User: A helical glutamate of the target sits among the CDR-H3, CDR-L2 and CDR-L3 loops of this antibody Fv. The target is a methyltransferase small domain-containing protein from a Euryarchaeota archaeon.

Target: MVFDLCAGNGILGLGALKIGSSSVVLVETDPERSRCSARNAEKMSEKVREIDTTWRQLGTHPVIQEIDEGSVIVATCHIDGPAVWTMNEAVVLMNPPFGTVIKGSDRAPIKAACAMKPRMIEIMHSRHATHLKSLVESGGYLVERRFNAEFDLPRQAEHHVSERSHTDVSVWRCVPQRSML

Starting Fv: VH: DVQLQESGPSLVKPSQTLSLTCSVTGDSVSTRSWSWIRKFPGNRLEYMGYVFNERDIFYNPSLKSRISITRDTSKNQYYLDLNSVTTEDTATYYCANRNLRYWGQGTLVTVSA VL: DIVLTQSPATLSVTPGNSVSLSCRASQSVDDDLHWYQQKSHESPRLLIKYASILVSGIPSRFSGSGSGTDFTLSINSVETEDFGMYFCQQRANDPYTFGGGTKLEIK

Backbone model:
């Protein structure tokens, strides 16, 4: 199961579904972006559900607890604090707001991701995001490695995703500090 | 699986309010956006509107202030109220999810004196 | 409102032959155009989503094409179970709208 936090139009989470993830949860606070991600999901899955919930209730929601293979769940909610639920078998993907526009805007989503206690977090962020290491470490995670982002998604629908993002953007793979293997 | 079932009166007098219930089974009403559609005699389909939550509701402007779509999550139902009906509101009424993938069986409502 | 014009209004065909149904939009709906079948006393059944994507469980003899304003539903080798009404539907703009329908009947 993949959670795409700050999903936007769903490009990261839907990409994970396309390459073989069993199910995806897209979390987005903006209703218009959530509807856009739902339309994009409908092009890839017969099992798209939109839910209205709070961040605090998301992980215990019956639709999430009983998610079918191939499902896409679109949750319109605001990540307003640490998760009070866990999802240990999940992978979290995120492209949080870069702090260049609103200082610290990425901190709450990253802290929330760590609180879910997933088996892995992959963060698409500036390779100059020096605060990221200490932030995930405070949440019990370490940066395992960092590499350029590459996505095999429909290019015409995603003009807002920079075609040159890999020069200034990296994927930060984070794992639990004690490898749970 | 999701199943939808319309219920309500089959006959309504002009100027009254048409009130229909959609009962949802196999899913929670809170997990989707829910729509009402009607089919007039002569096979014309009209999308009436949807409800998702208190801040995400749409009504077809052709129905203006006559329409209200509400939900009750405790009963797992959602509702259509259409005020001030005329014989032109005679149609088969369907409940469906917002993207029109899952439909109820439909209920014929006749508006007649 | 976006007007969807379907043609022909009625199409008579001998089973085994192929047919094409037309839907034209009054303004661009990009690919947000969907096709439904409705048989007598049944609810509409989604066949094609987003102009060309075949819905799971729908026979492969159905296909869709087009974008923008001109769309086509094709049925290769019509079977007796295919007779009924066909509607196009757009979700590009509110309110969602339907075409007037094409009746497919046995010749």
């Amino acid at each position: 199961m993949v959670f795409d936090l700050c999903a936007g139009n769903g490009i990261l989470g839907l990409g994970a579904l396309k390459i073989g993830s069993s199910s995806v949860v897209l979390v987005e606070t903006d209703p218009e972006r959530s509807r856009c991600s739902a339309r994009n999901a409908e092009k890839m899955s017969e099992k798209v559900r939109e839910i209205d919930t709070t961040w605090r209730q998301l992980g215990t929601h019956p639709v999430i607890q009983e998610i079918d293979e191939g499902s896409v769940i679109v949750a319109t909610c605001h990540i307003d604090g640490p998760a009070v639920w866990t999802m240990n078998e999940a992978v979290v993907l995120m492209n949080p707001p870069f702090g260049t526009v609103i200082k610290g805007s990425d901190r709450a989503p990253i802290k929330a991701a760590c609180a879910m206690k997933p088996r892995m977090i992959e963060i698409m962020h500036s390779r100059h995001a020096t605060h990221l290491k200490s932030l995930v470490e405070s949440g019990g995670y370490l940066v395992e490695r960092r590499f350029n982002a590459e996505f095999d998604l429909p290019r015409q629908a995603e003009h807002h995703v920079s075609e040159r993002s890999h020069t200034d953007v990296s994927v930060w793979r984070c794992v639990p500090q004690r490898s749970m293997l | 699986d999701v199943q939808l079932q319309e219920s309500g009166p089959s006959l309504v007098k002009p100027s009254q309010t048409l009130s229909l219930t959609c009962s949802v089974t196999g899913d929670s009403v809170s997990t989707r956006s829910w729509s009402w559609i009607r089919k007039f005699p002569g096979n014309r389909l009209e999308y009436m509107g949807y409800v998702f939550n208190e801040r995400d509701i749409f009504y077809n402007p052709s129905l203006k202030s006559r329409i209200s779509i509400t939900r009750d999550t405790s009963k797992n139902q959602y509702y259509l109220d259409l005020n001030s009906v005329t014989t032109e509101d005679t149609a088969t009424y369907y409940c469906a999810n917002r993207n029109l993938r899952y439909w109820g069986q439909g209920t014929l409502v006749t508006v007649s004196a | 409102d976006i007007v969807l014009t379907q043609s022909p209004a009625t199409l008579s065909v001998t089973p085994g032959n192929s047919v094409s149904l037309s839907c034209r939009a009054s303004q661009s709906v990009d690919d947000d155009l969907h096709w439904y079948q409705q048989k007598s006393h049944e609810s509409p059944r989604l066949l094609i989503k987003y102009a060309s994507i075949l819905v799971s469980g729908i026979p492969s003899r159905f296909s869709g094409s087009g974008s923008g304003t001109d769309f086509t539903l094709s049925i290769n080798s019509v079977e007796t179970e295919d007779f009924g009404m066909y509607f196009c539907q757009q979700r590009a703009n509110d309110p969602y709208t339907f075409g007037g329908g094409t009746k497919l009947e046995i010749k």

Expert: That is Glu42, on a helix with Arg35, Arg39 and Lys43, beside a strand running from Val48 to Asp52. Target residues go unprefixed, while H: and L: mark the binder's heavy and light chains, each numbered sequentially. Every structure and outcome here is computed rather than measured. Each trial edits the incumbent, the best design so far.

User: Would H:Asn99Phe + L:Ile53Leu + L:Leu54Gly mature affinity?

Expert: No, predicted affinity stays about flat, so the incumbent remains. In CDR-H3, H:Phe99 trades a hydrogen bond to Glu42 for packing against Ala38. In CDR-L2, L:Leu53 still rests on Lys43, and position 54 still only grazes Glu46. Two salt bridges form elsewhere and two break, so gains and losses may cancel.

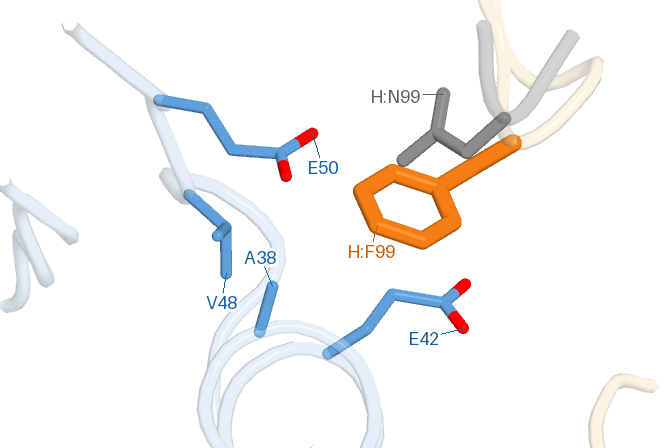
H:Asn99Phe near Ala38, Glu42 and Glu50, with the old side chain gray, the new orange and target residues blue. These views use one predicted model apiece and draw its polar contacts as dashes; the description keeps to bonds found in a majority of the models.

User: What's H:Arg32Gln likely to do to binding?

Expert: Likely nothing, by the prediction, and it is dropped. This CDR-H1 arginine hydrogen-bonds to the Val48 backbone but lies against the like-charged Arg49. Glutamine just brushes Glu50, so relief from repulsion perhaps offsets the lost contacts.

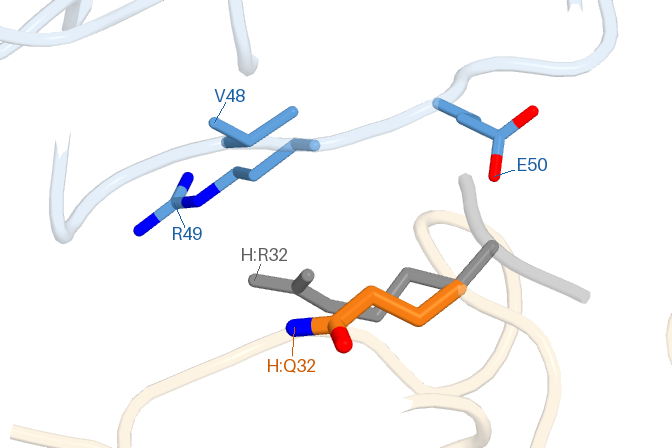
H:Arg32Gln beside Val48, Arg49 and Glu50.

User: Imagine the incumbent with H:Tyr102His + L:Tyr50Asp. How would affinity compare?

Expert: Predicted affinity is far lower, with no reliable placement on the target. H:Tyr102 only skims Glu46, but L:Tyr50 in CDR-L2 hydrogen-bonds to Glu42 and lies against it and Lys43. Aspartate would remove the ring and bring a negative charge near Glu42, making it the likelier cause.

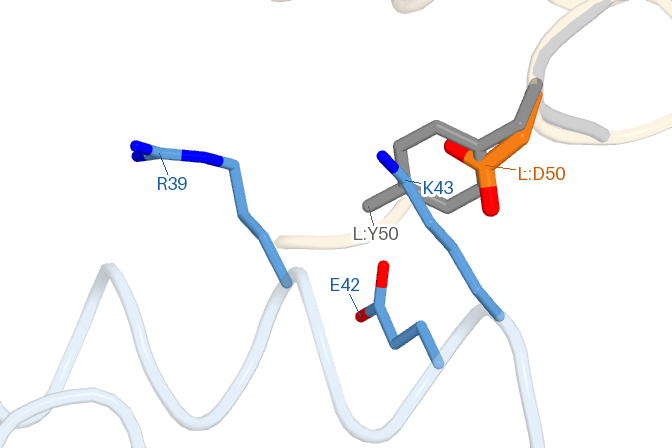
L:Tyr50Asp overlaid on the incumbent's pose, near Arg39, Glu42 and Lys43.

User: True or false: H:Phe52Ile + H:Asn53Glu weakens binding.

Expert: True, it is predicted to be far weaker, and its docking is uncertain. In CDR-H2, H:Phe52 covers Glu50, Ile51 and Asp52, while H:Asn53 touches Asp52. Losing the flat ring or placing an acid beside Asp52 could each be responsible.

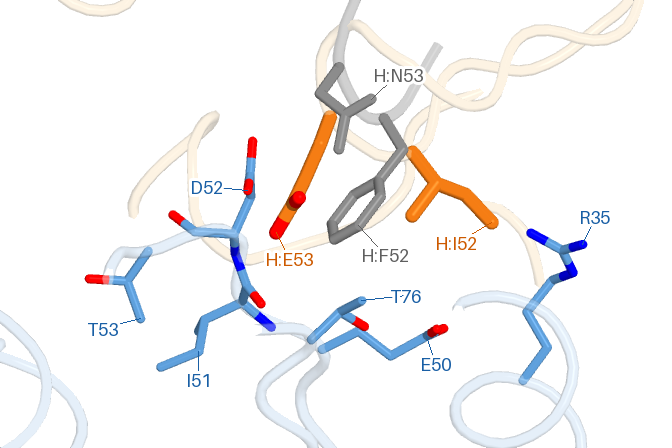
H:Phe52Ile + H:Asn53Glu overlaid on the incumbent's pose, near Glu50, Ile51 and Asp52.

User: Would H:Thr31Asn + L:Val55Leu count as affinity-maturing?

Expert: Yes, predicted affinity rises, making this the incumbent. In CDR-H1, H:Asn31 keeps the contact with Ile51 but loses Val63. L:Leu55, like the valine, hardly reaches Glu46, which exchanges a salt bridge with L:Lys49 for a hydrogen bond with L:Ser56. These contacts don't clearly explain the gain.

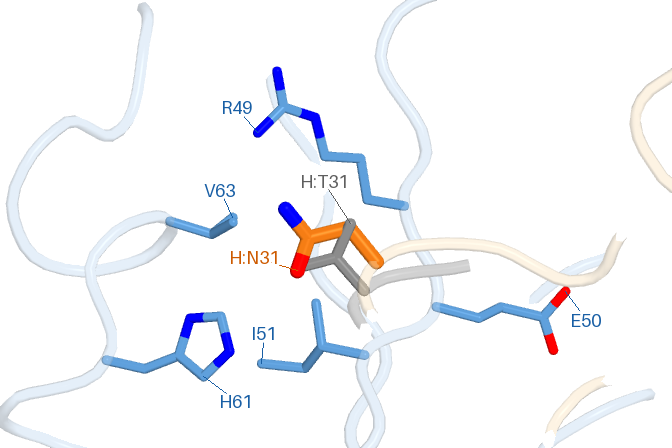
H:Thr31Asn near Arg49, Ile51 and Val63.

User: What's H:Phe52Asn + L:Arg91Asn likely to do?

Expert: Likely diminish predicted binding greatly, leaving no dependable model of the complex. The edits remove both the ring on the strand and a CDR-L3 salt bridge to Glu42. A small amide can replace neither, though their separate costs are unknown.

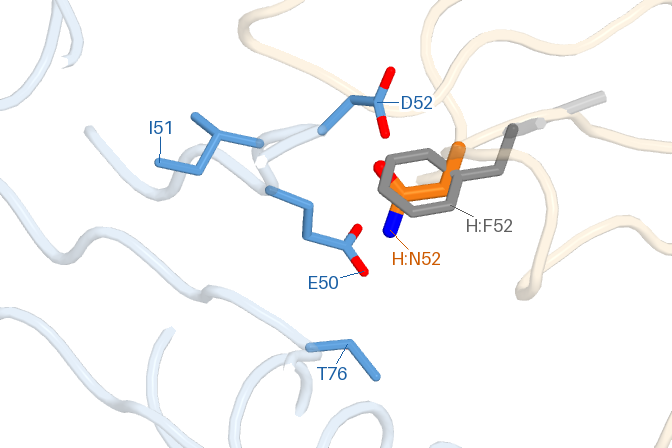
H:Phe52Asn beside Glu50, Ile51, Asp52 and Thr76.

User: Imagine changing only H:Asp27Gln. How would affinity compare?

Expert: It is computed to be far lower, and the binding geometry is unresolved. H:Asp27 in CDR-H1 forms a salt bridge with Arg49. Glutamine is longer and neutral, so this lone edit suggests the charge pair is an anchor.

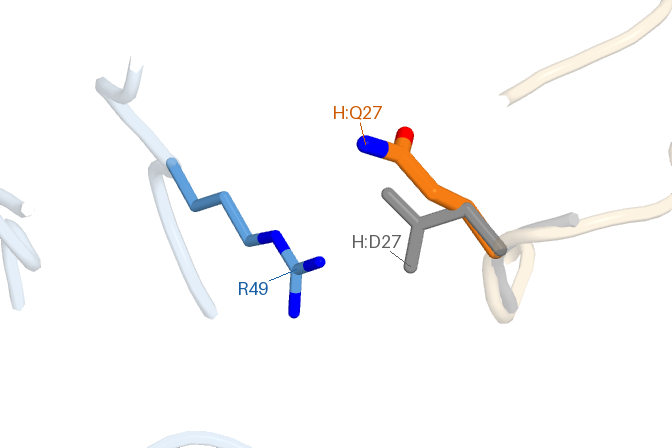
H:Asp27Gln overlaid on the incumbent's pose, beside Arg49.

User: True or false: H:Tyr50Asp + L:Asp32Trp makes a weaker binder.

Expert: True, far weaker in the prediction, with no trustworthy pose. H:Tyr50 in CDR-H2 has no stable target contact, and L:Asp32 in CDR-L1 only grazes Arg39, so lost contacts explain little. Tryptophan might crowd Arg39, or aspartate might unsettle the heavy-chain loops.

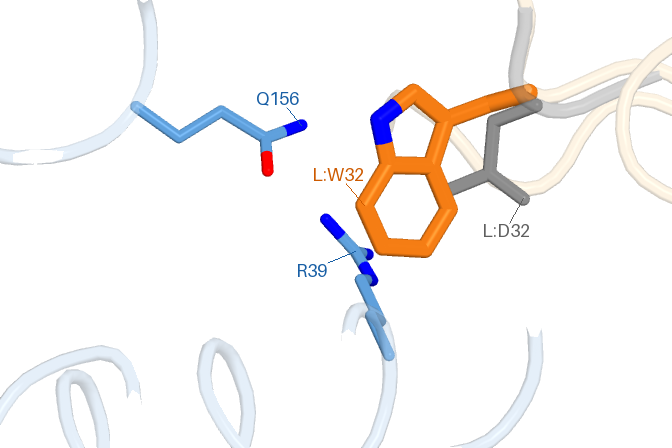
L:Asp32Trp overlaid on the incumbent's pose, near Arg39 and Gln156.

User: Would H:Phe52Tyr + L:Asp31Ser + L:Ile53Leu mature affinity?

Expert: No, predicted affinity erodes sharply, and the Fv's position becomes doubtful. Serine gives up the CDR-L1 salt bridge to Lys43, and tyrosine adds a hydroxyl where H:Phe52 meets the strand. Either could hurt. L:Ile53Leu, next to Lys43, is less suspect after appearing in a neutral trial.

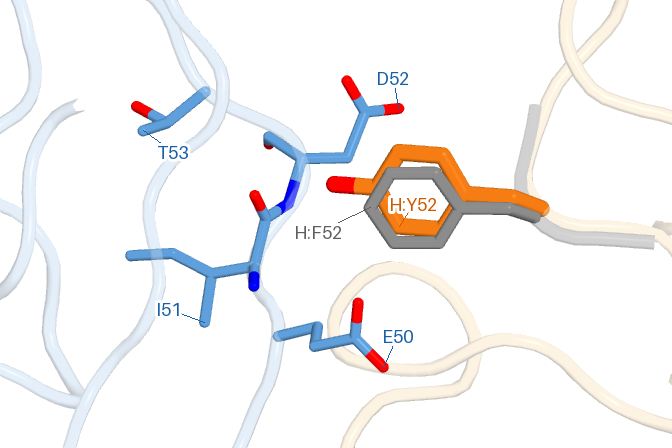
H:Phe52Tyr overlaid on the incumbent's pose, near Glu50, Ile51 and Asp52.

User: What's H:Asp56Glu + H:Asn99Lys likely to do?

Expert: Likely diminish binding, the prediction says. H:Lys99 gains salt bridges to Glu42 and Glu50, but the longer acid at CDR-H2 position 56 loses its bridge to Arg35. The H:Arg71 bridge to Asp52 and the H:Arg32 bond to Val48 also go. The new charge pairs apparently don't cover these losses.

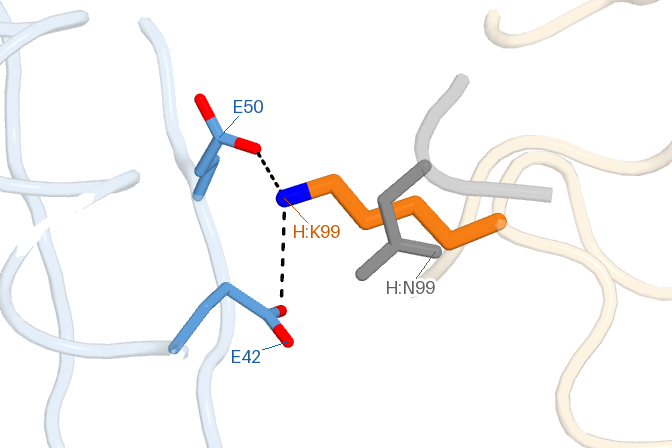
H:Asn99Lys with Glu42 and Glu50.

User: Suppose the only difference is L:Tyr50Gln. How would affinity compare?

Expert: Modelled affinity is far lower, with no convincing arrangement of the complex. Glutamine can hydrogen-bond and adds no charge, so the ring's fit against Glu42 and Lys43 is probably what matters. That also suits the aspartate result.

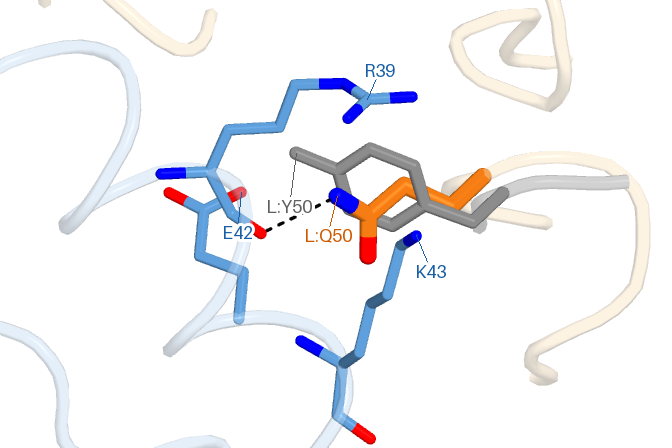
L:Tyr50Gln near Arg39, Glu42 and Lys43.

User: True or false: H:Ser33Thr weakens binding.

Expert: False, it is predicted to bind far more strongly and becomes the incumbent. This CDR-H1 serine has no lasting target contact, whereas threonine hydrogen-bonds to Glu50. H:Asn31 gains a backbone bond to Glu50, H:Tyr50 bonds to Arg35 and H:Phe52 reaches Thr76, although L:Arg91 loses its bridge to Glu42. The added methyl may orient the hydroxyl and settle the loop against the strand.

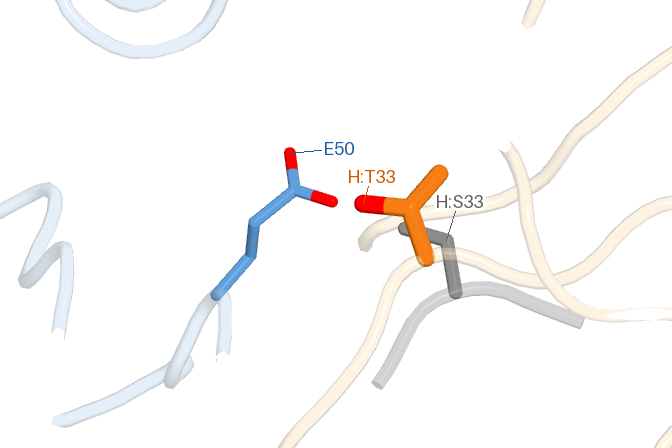
H:Ser33Thr beside Glu50.

User: Would H:Asn31Ile + H:Tyr50Glu + L:Ile53Val be affinity-maturing?

Expert: No, predicted affinity falls steeply, and no credible docking emerges. Branched isoleucine could disturb the H:Asn31 backbone bond to Glu50, glutamate removes the ring lying on Arg35, and valine shortens the reach to Lys43. Their effects can't be separated.

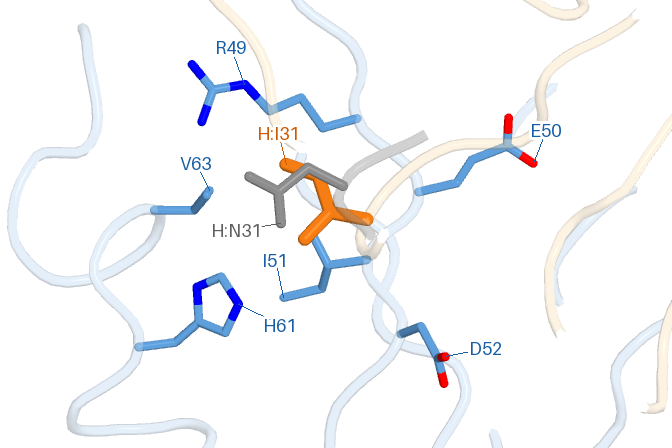
H:Asn31Ile overlaid on the incumbent's pose, near Arg49, Glu50 and Ile51.

User: What's H:Arg32Tyr + H:Arg98Tyr + H:Asn99Ser likely to do?

Expert: Likely enhance predicted binding, and all three are kept. H:Tyr32 lies against Arg49 without the repulsion and retains the backbone bond to Glu50. In CDR-H3, H:Tyr98 gives up salt bridges to Glu42 and Glu50 to rest on Arg35 and Arg39, while H:Ser99 touches Glu42 without asparagine's hydrogen bond. H:Thr33 replaces H:Tyr50 in bonding to Arg35. Aromatic rings plausibly suit these arginines, but no edit earns the credit alone.

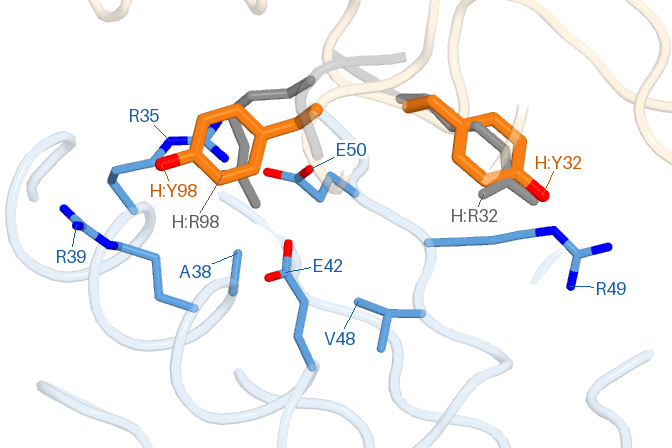
H:Arg32Tyr + H:Arg98Tyr among Arg35, Arg39, Glu42 and Arg49.

User: Which design is best overall?

Expert: The one carrying H:Thr31Asn + H:Arg32Tyr + H:Ser33Thr + H:Arg98Tyr + H:Asn99Ser + L:Val55Leu. It is predicted to bind far better than the start, with a confidently modelled interface.

Final Fv: VH: DVQLQESGPSLVKPSQTLSLTCSVTGDSVSNYTWSWIRKFPGNRLEYMGYVFNERDIFYNPSLKSRISITRDTSKNQYYLDLNSVTTEDTATYYCANYSLRYWGQGTLVTVSA VL: DIVLTQSPATLSVTPGNSVSLSCRASQSVDDDLHWYQQKSHESPRLLIKYASILLSGIPSRFSGSGSGTDFTLSINSVETEDFGMYFCQQRANDPYTFGGGTKLEIK

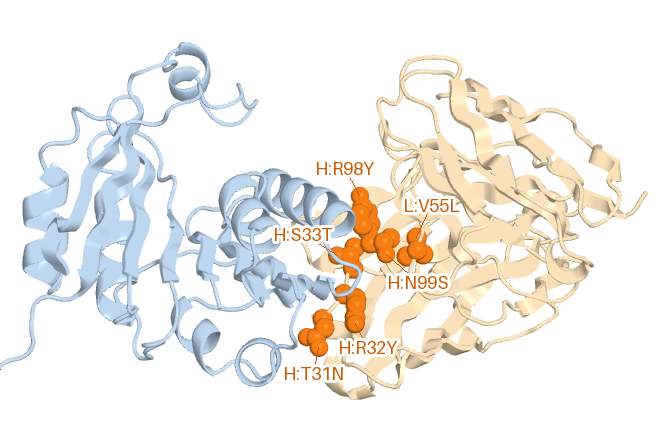
The final complex, target pale blue and binder pale orange, with side chains that differ from the start as orange spheres.

User: What does this target want from a binder?

Expert: The predictions favor acids facing its basic residues: H:Asp27 at Arg49, H:Asp56 at Arg35, L:Asp31 at Lys43 and L:Asp32 at Arg39. They favor rings on its long side chains, with L:Tyr50 at Glu42 and Lys43, H:Phe52 along the strand, and H:Tyr32 and H:Tyr98 against arginines. Glu50 suits backbone bonds from CDR-H1 and the small, branched, hydroxyl-bearing H:Thr33.

The single-edit evidence is firmest for H:Asp27, H:Thr33 and L:Tyr50. Avoid neutralizing H:Asp27 or removing the L:Tyr50 ring. Be wary of replacing H:Phe52 or putting an acid at H:Tyr50, since every such combination scores far worse, and don't assume that an added salt bridge improves predicted binding.